Designing a nanobody against a HAD family phosphatase

The target is a HAD family phosphatase: MYRELYRPHLALIQGLGGFLRQADQSGVLMAIGSAATNFNIDFVLDNLDIRSYFNAIVGAEDVIESKPDPEVFLKGAGLLGVEPESCVVFEDVPKGAEAALNAGMSAIIVTTTHMEEEFANYPNVLFFISDYTDPRLAELF

The starting nanobody, numbered sequentially along its chain, is: EVQLVESGGGLVQTGDSLRLSCAASGSISRIFYMAWFRQAPGKQRELVARVWRDGSILYADFAKVRFTISRDTAKQTVYLQMSSLRPEDTAVYYCAVGTLRGDYWGQGTQVTVSS

Backbone model:
Amino acid sequence: MYRELYRPHLALIQGLGGFLRQADQSGVLMAIGSAATNFNIDFVLDNLDIRSYFNAIVGAEDVIESKPDPEVFLKGAGLLGVEPESCVVFEDVPKGAEAALNAGMSAIIVTTTHMEEEFANYPNVLFFISDYTDPRLAELF
Amino acid sequence: EVQLVESGGGLVQTGDSLRLSCAASGSISRIFYMAWFRQAPGKQRELVARVWRDGSILYADFAKVRFTISRDTAKQTVYLQMSSLRPEDTAVYYCAVGTLRGDYWGQGTQVTVSS
């Protein structure tokens, strides 16, 4: 069972809607794990009409420690009732990949603002995508 | 699950070449990448090179010119060809694979480069 932990900025990337539908249809539990406030997370999810895909939301008010501390992702896994080892994190920054590593979770990196070389030392990074139309995402299901 | 066995390490002199190999065996799950990492005494483990299923490769800056990663899909084996070796390349070299169930590591093979 795979679970996606989403950041609000990733919601604007091509193919996200189709990917979320496929994950939902496959029975994948999904959560948001973001440094953003819960207000900003709700604003983005409502404007994109994707809120219903997420079974849990963990925002800035829900954690004490910031990334690379794994708290945000471990709390998300706990709310979903799943083991960290069965989780895949979608991230676009090195601190997020590190937080996923510290949580015992795999990561897929969306190359929006950071280059692949910045993630070189994170063995939990499975691969890189430029957007959610990447055919390798089908291997998650 | 996946078992990794490294070989090819040893003691060499500055300027020499070495070829490391790593064979994967066991319960074959979906492998997303195979890689080489290294750890020198007192240092943190660092990437040397990583190759993905589609054949794309990422090298660490220090490895880009002197090292070549390759794989033999039929043998489930990844290689690291190291050329123009320097004393600072002295480290334990580890093979790693990434899967949805986590990353798996070999026992490591020692590479020692003398002046």
């Amino acid at each position: 069972m795979y679970r996606e932990l989403y950041r609000p900025h990733l919601a604007l990337i091509q193919g996200l809607g189709g990917f979320l539908r496929q994950a939902d249809q496959s029975g994948v539990l999904m959560a948001i794990g973001s440094a953003a406030t819960n207000f900003n997370i709700d604003f983005v999810l409502d404007n994109l009409d994707i809120r219903s895909y997420f079974n849990a939301i963990v925002g800035a008010e829900d954690v004490i420690e910031s990334k690379p501390d794994p708290e945000v992702f471990l709390k998300g896994a706990g709310l979903l009732g799943v083991e960290p080892e069965s989780c895949v994190v979608f991230e676009d920054v090195p601190k997020g990949a590190e937080a996923a590593l510290n949580a015992g979770m795999s990561a897929i990196i969306v190359t929006t603002t950071h280059m692949e070389e910045e993630f070189a030392n994170y063995p939990n990074v499975l691969f890189f995508i430029s957007d959610y139309t990447d055919p390798r995402l089908a291997e998650l299901f | 699950e996946v078992q990794l066995v490294e070989s090819g390490g040893g003691l060499v002199q500055t300027g020499d070449s070495l070829r490391l190999s790593c064979a994967a065996s066991g319960s074959i799950s979906r492998i997303f990448y195979m890689a080489w990492f290294r750890q020198a005494p007192g240092k943190q483990r660092e990437l040397v090179a990583r190759v993905w299923r589609d054949g794309s490769i990422l090298y660490a800056d220090f490895a880009k010119v002197r090292f070549t990663i390759s794989r033999d899909t039929a043998k489930q084996t990844v290689y690291l060809q190291m050329s123009s070796l320097r004393p600072e390349d002295t480290a334990v070299y580890y093979c790693a694979v990434g899967t949805l169930r986590g990353d798996y590591w070999g026992q490591g093979t020692q590479v020692t480069v003398s002046s």

Every structure and binding outcome here is a prediction from a modelled interface, not a measurement.

How does binding respond to mutating the nanobody from F to Y at position 32, L to I at 100 and D to P at 103?

Prediction: It improves, and this becomes the template for the next step. Binder I100 rests against target V88 and makes a backbone hydrogen bond to S106, both of which leucine only grazed, a plausible source of the gain. Binder Y32 keeps target L126 and F127 but leaves E139, while P103 still meets target P123.

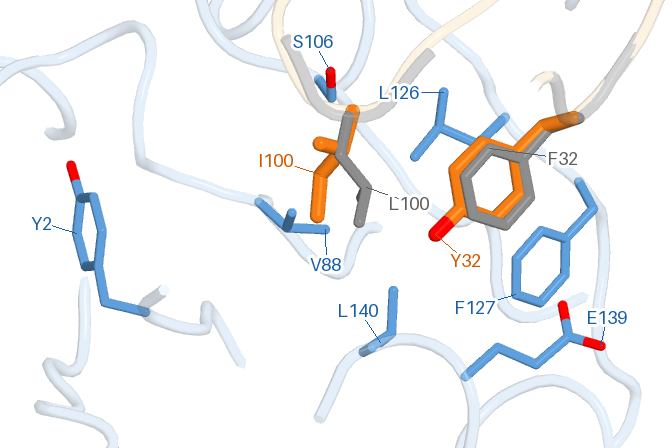
L to I at position 100 and F to Y at 32 (old gray, new orange), with target V88, S106 and F127 in blue. Each close-up shows one of several predicted models, with close polar atoms joined by dashes; the description keeps to bonds found in a majority of the models.

Do Y to F at position 32, R to K at 50, G to S at 98 and R to Y at 101 raise binding?

Prediction: They don't; they lower it sharply. Binder R50 hydrogen bonds to the target backbone at A120, Y122 and V125. Lysine lacks arginine's branched tip and loses all these bonds, probably the main cost. Binder F32 adds target L140, while S98 and Y101 only skim the surface.

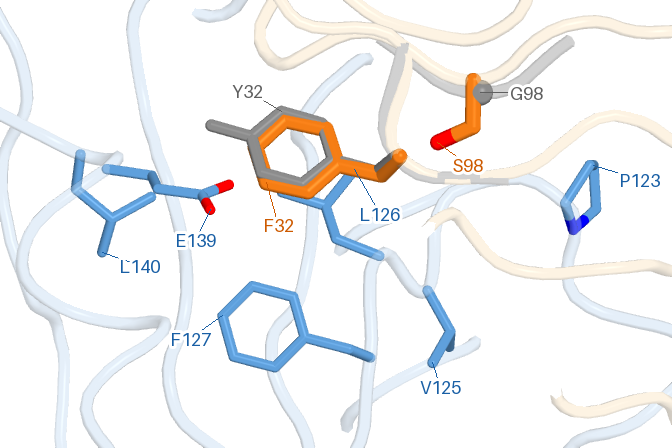
Y to F at position 32 and G to S at 98, with target L126 and F127.

Is binding better, worse or the same with S to E at position 29, R to K at 30 and W to E at 52?

Prediction: Better, making this the template. Binder E52 gives up tryptophan's contacts with target L126 and F128 but keeps F127 and forms a salt bridge with R136. That charge pairing may explain the gain. Binder K30 preserves a hydrogen bond to target E139's backbone, and binder E29 makes no lasting contact.

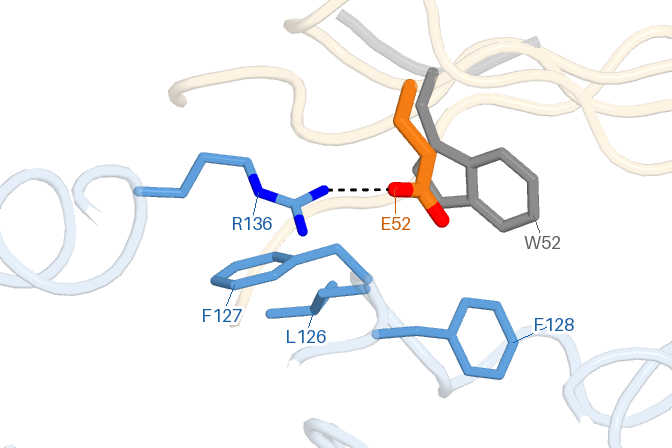
W to E at position 52, with target F127 and R136.

Can I order Y to Q at position 32, Y to F at 33 and D to R at 54 without losing binding?

Prediction: No, binding likely drops steeply. Binder R54 puts a positive charge beside target R136, where aspartate made a salt bridge. Lacking a hydroxyl, binder F33 loses the hydrogen bond to target P123's backbone, and Q32 lets go of target F127 and L140.

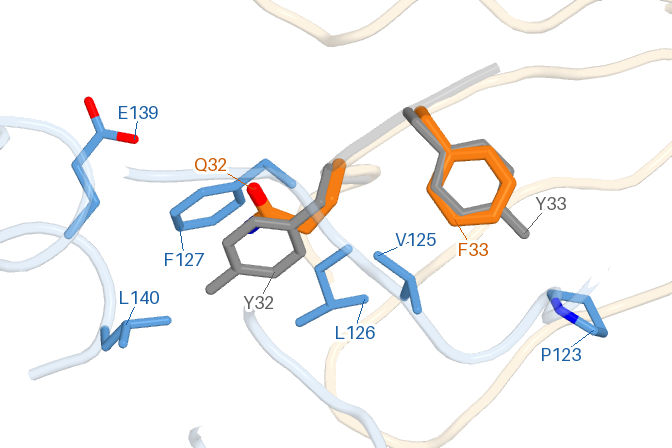
Y to F at position 33 and Y to Q at 32, with target P123 and F127.

What happens to binding with Y to E at position 33, G to V at 98, T to M at 99 and I to Y at 100?

Prediction: It is severely impaired. No reliable complex emerges, so the cause is uncertain, though the mutations remove binder Y33's ring from target P123, V125 and L126.

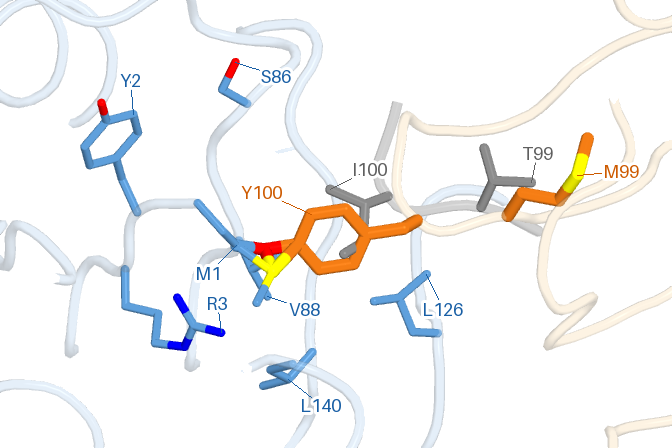
I to Y at position 100 and T to M at 99, with target V88 and L126.

Does binding rise with E to Y at position 52, D to S at 54, L to W at 58 and I to L at 100?

Prediction: It doesn't; it falls. Both salt bridges to target R136 disappear, as does packing against V88. Binder Y52's new hydrogen bond to target E116 apparently cannot compensate, and binder W58 reaches only the residues leucine did.

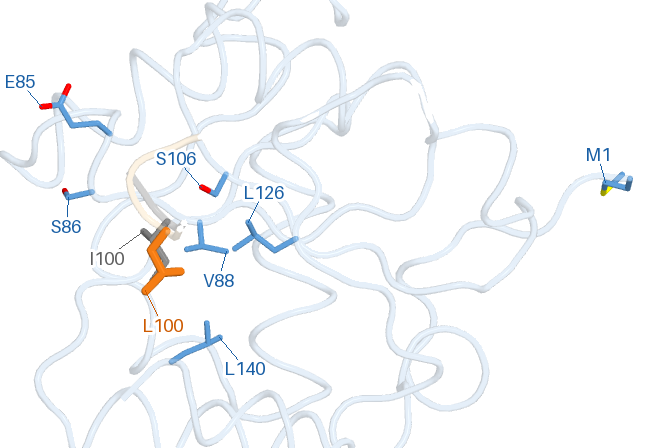
I to L at position 100, with target V88, S106 and L126.

Is the template better, worse or the same after K to Y at position 30, R to I at 53, G to H at 98 and P to D at 103?

Prediction: Much worse. The variant cannot be placed with confidence. Binder K30 and R53 both held target E139, so removing their positive side chains may contribute.

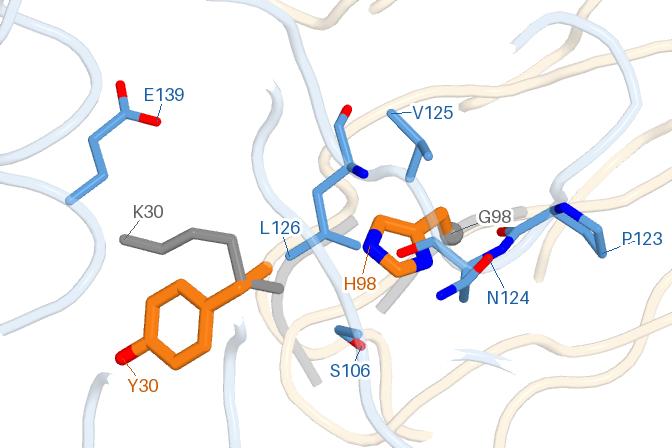
K to Y at position 30 and G to H at 98, overlaid on the template's pose, with target L126 and E139.

Can I make I to K at position 28, I to T at 57, R to K at 101 and G to R at 102 without sacrificing binding?

Prediction: Yes, binding should improve, and this becomes the template. Binder K101 forms a salt bridge with target E85, which arginine only brushed. This seems the likeliest cause, since the other new residues make no stable contact. Binder T99 does lose its backbone hydrogen bond to target S106.

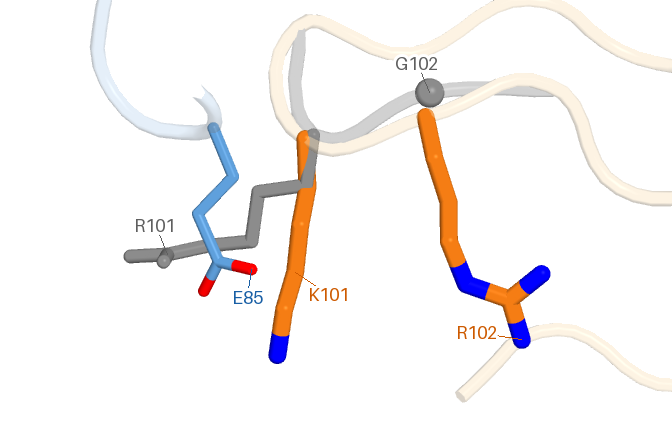
R to K at position 101 and G to R at 102, with target E85.

How does binding fare with Y to G at position 33, T to S at 99 and I to L at 100?

Prediction: It is greatly weakened, with no dependable structure to show why. Glycine cannot supply binder Y33's packing or hydroxyl bond at target P123, making it a reasonable suspect.

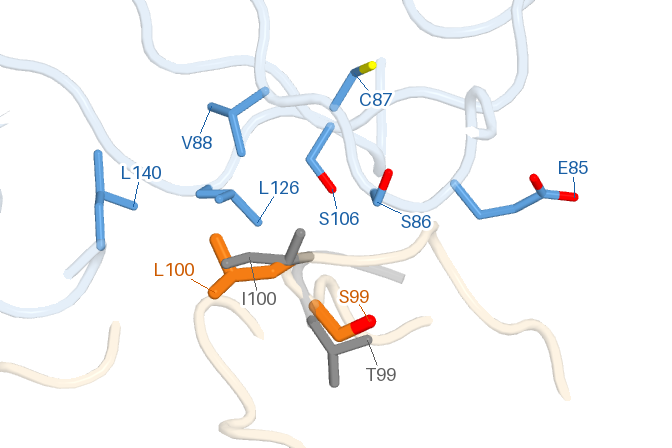
I to L at position 100 and T to S at 99, with target V88 and S106.

Do K to P at position 30, L to T at 58 and T to I at 99 strengthen binding?

Prediction: They don't; they weaken it greatly. Binder P30 loses the hydrogen bond to target E139. Binder T58, perhaps too short, abandons leucine's contacts with target E116, E117, A120 and F128. Position 99 remains peripheral.

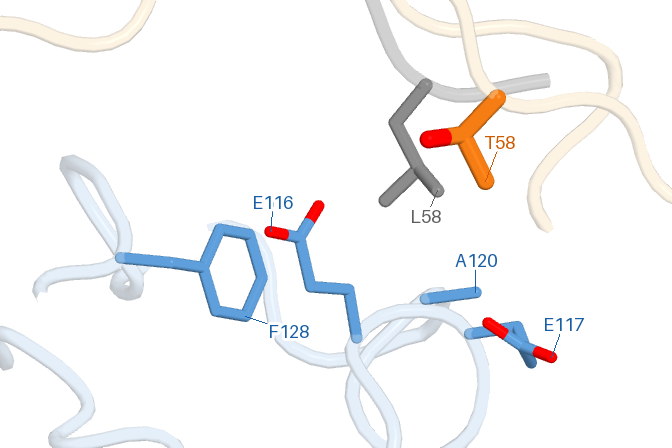
L to T at position 58, with target E116, E117, A120 and F128.

Is binding better, worse or unchanged with E to D at position 52, G to R at 98 and I to V at 100?

Prediction: Far worse. Reach seems to matter: each a carbon shorter, binder D52 loses its bridge to target R136 and V100 loses target V88. Binder R98 gains a hydrogen bond to target S106, apparently not enough.

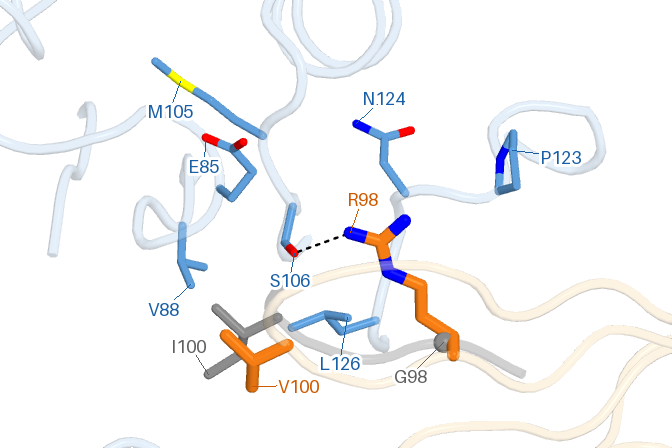
I to V at position 100 and G to R at 98, with target V88 and S106.

Can I order Y to N at position 33, D to K at 54 and L to F at 58 without worrying about binding?

Prediction: No, binding likely drops. Binder K54 trades target R136 for E139, N33 swaps ring packing for hydrogen bonds to the target backbone, and F58 loses target F128. Binder R50 also leaves the target backbone. The new polar contacts seem only a partial replacement.

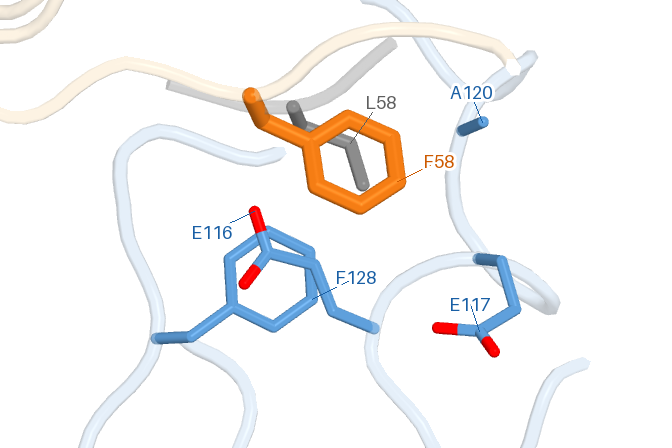
L to F at position 58, with target E116, E117 and F128.

What is the effect of Y to H at position 32, R to L at 50 and L to V at 58?

Prediction: Heavily impaired binding. The binder's placement is too uncertain to interpret, although leucine cannot reproduce binder R50's hydrogen bonds to target V125 and L126.

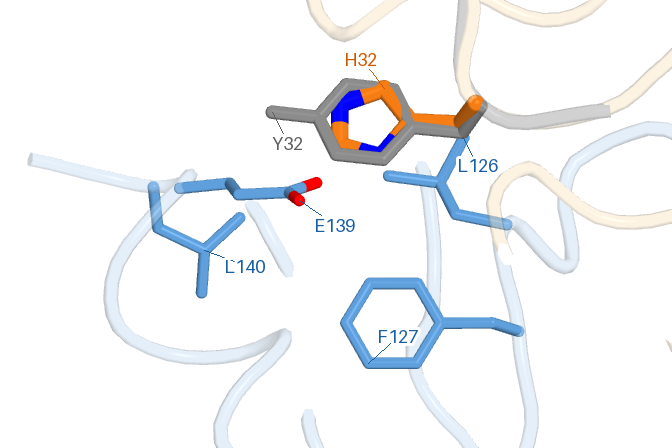
Y to H at position 32, overlaid on the template's pose, with target L126, F127 and L140.

Do Y to R at position 32, T to V at 99 and K to H at 101 raise binding?

Prediction: They don't; it falls steeply, and no convincing complex forms. Possible costs are a charge facing target L126, F127 and L140, and the removal of binder K101, the partner of target E85.

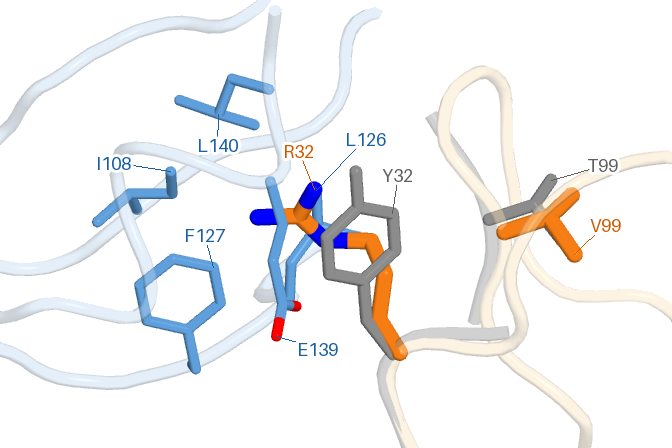
Y to R at position 32 and T to V at 99, overlaid on the template's pose, with target L126 and F127.

Is binding better, worse or the same with Y to L at position 32, D to N at 54, T to D at 99 and P to Y at 103?

Prediction: Much worse, and the binder shifts. Its neutral N54 releases target R136, and L32 loses target L126 and L140. These losses probably outweigh binder Y103's broader packing around target P123.

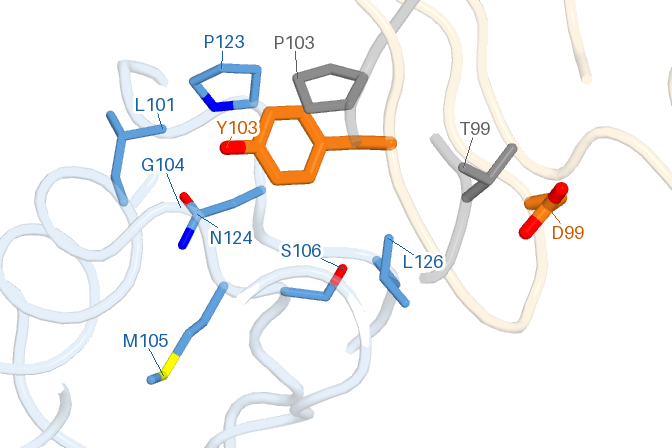
P to Y at position 103 and T to D at 99, with target S106, P123 and N124.

Can I make Y to V at position 32, Y to F at 33, R to F at 50 and K to R at 101 and keep binding?

Prediction: No, expect a large drop. There is no trustworthy arrangement to inspect, but neither phenylalanine can make the side-chain hydrogen bonds that binder Y33 and R50 gave the target backbone.

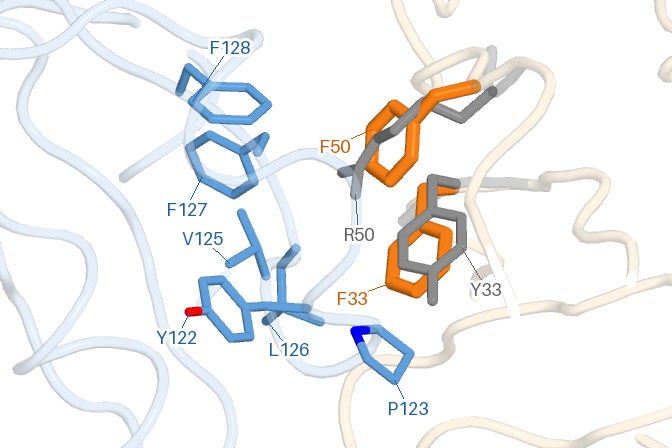
Y to F at position 33 and R to F at 50, overlaid on the template's pose, with target P123 and V125.

Does binding increase with Y to D at position 32, R to Q at 53, S to K at 56 and L to N at 58?

Prediction: It doesn't; it decreases sharply. Binder D32 and N58 shed hydrophobic packing, and Q53 loses the salt bridge to target E139. New bridges from binder K56 and K30 to target E116 and E139 appear insufficient.

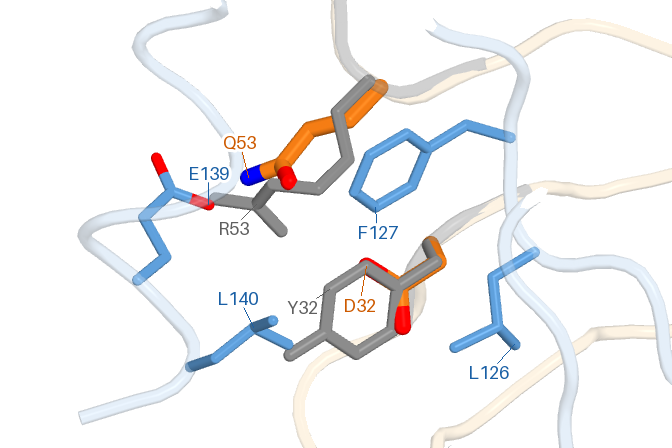
Y to D at position 32 and R to Q at 53, with target F127 and E139.

How does binding respond to Y to F at position 33, R to Y at 50, E to D at 52 and P to Y at 103?

Prediction: It is severely impaired. The complex is unresolved, though this step alters binder side chains that held the target backbone and R136, which may account for the loss.

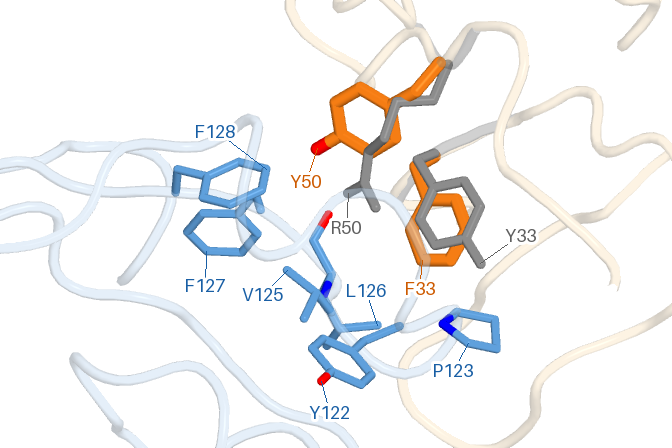
Y to F at position 33 and R to Y at 50, overlaid on the template's pose, with target P123 and L126.

The best design carries the mutations from the first, third and eighth steps. It has a confidently modelled interface and is predicted to bind far better than the start: EVQLVESGGGLVQTGDSLRLSCAASGSKEKIYYMAWFRQAPGKQRELVARVERDGSTLYADFAKVRFTISRDTAKQTVYLQMSSLRPEDTAVYYCAVGTIKRPYWGQGTQVTVSS

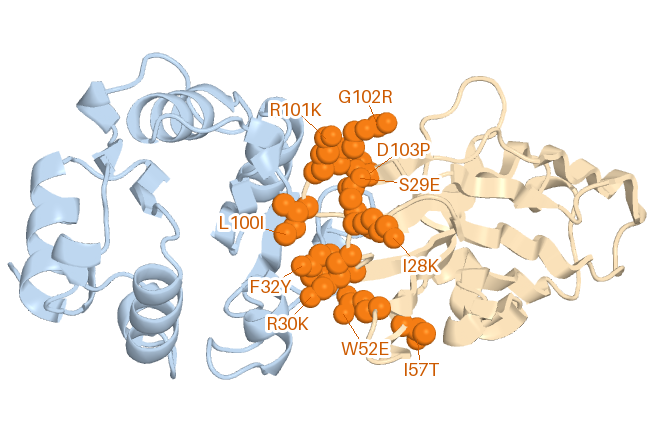
The final complex, target pale blue and binder pale orange, with mutated side chains as orange spheres.

The predictions favor a binder that covers the target's P123 to F128 loop and hydrogen bonds to its backbone. On the binder, that means tyrosine at 33, arginine at 50, an aromatic ring at 32 and leucine at 58, with P103 and W105 against target P123 and isoleucine at 100 reaching target V88. Around this core they favor complementary charges: binder E52 and D54 for target R136, binder K30 and R53 for target E139, and binder K101 for target E85.

They disfavor replacing binder Y33 or R50, putting charged or small residues at 32, removing the acid at 54, shortening 52, 58 or 100, and enlarging G98. Because every step combines mutations, each of these preferences remains an inference.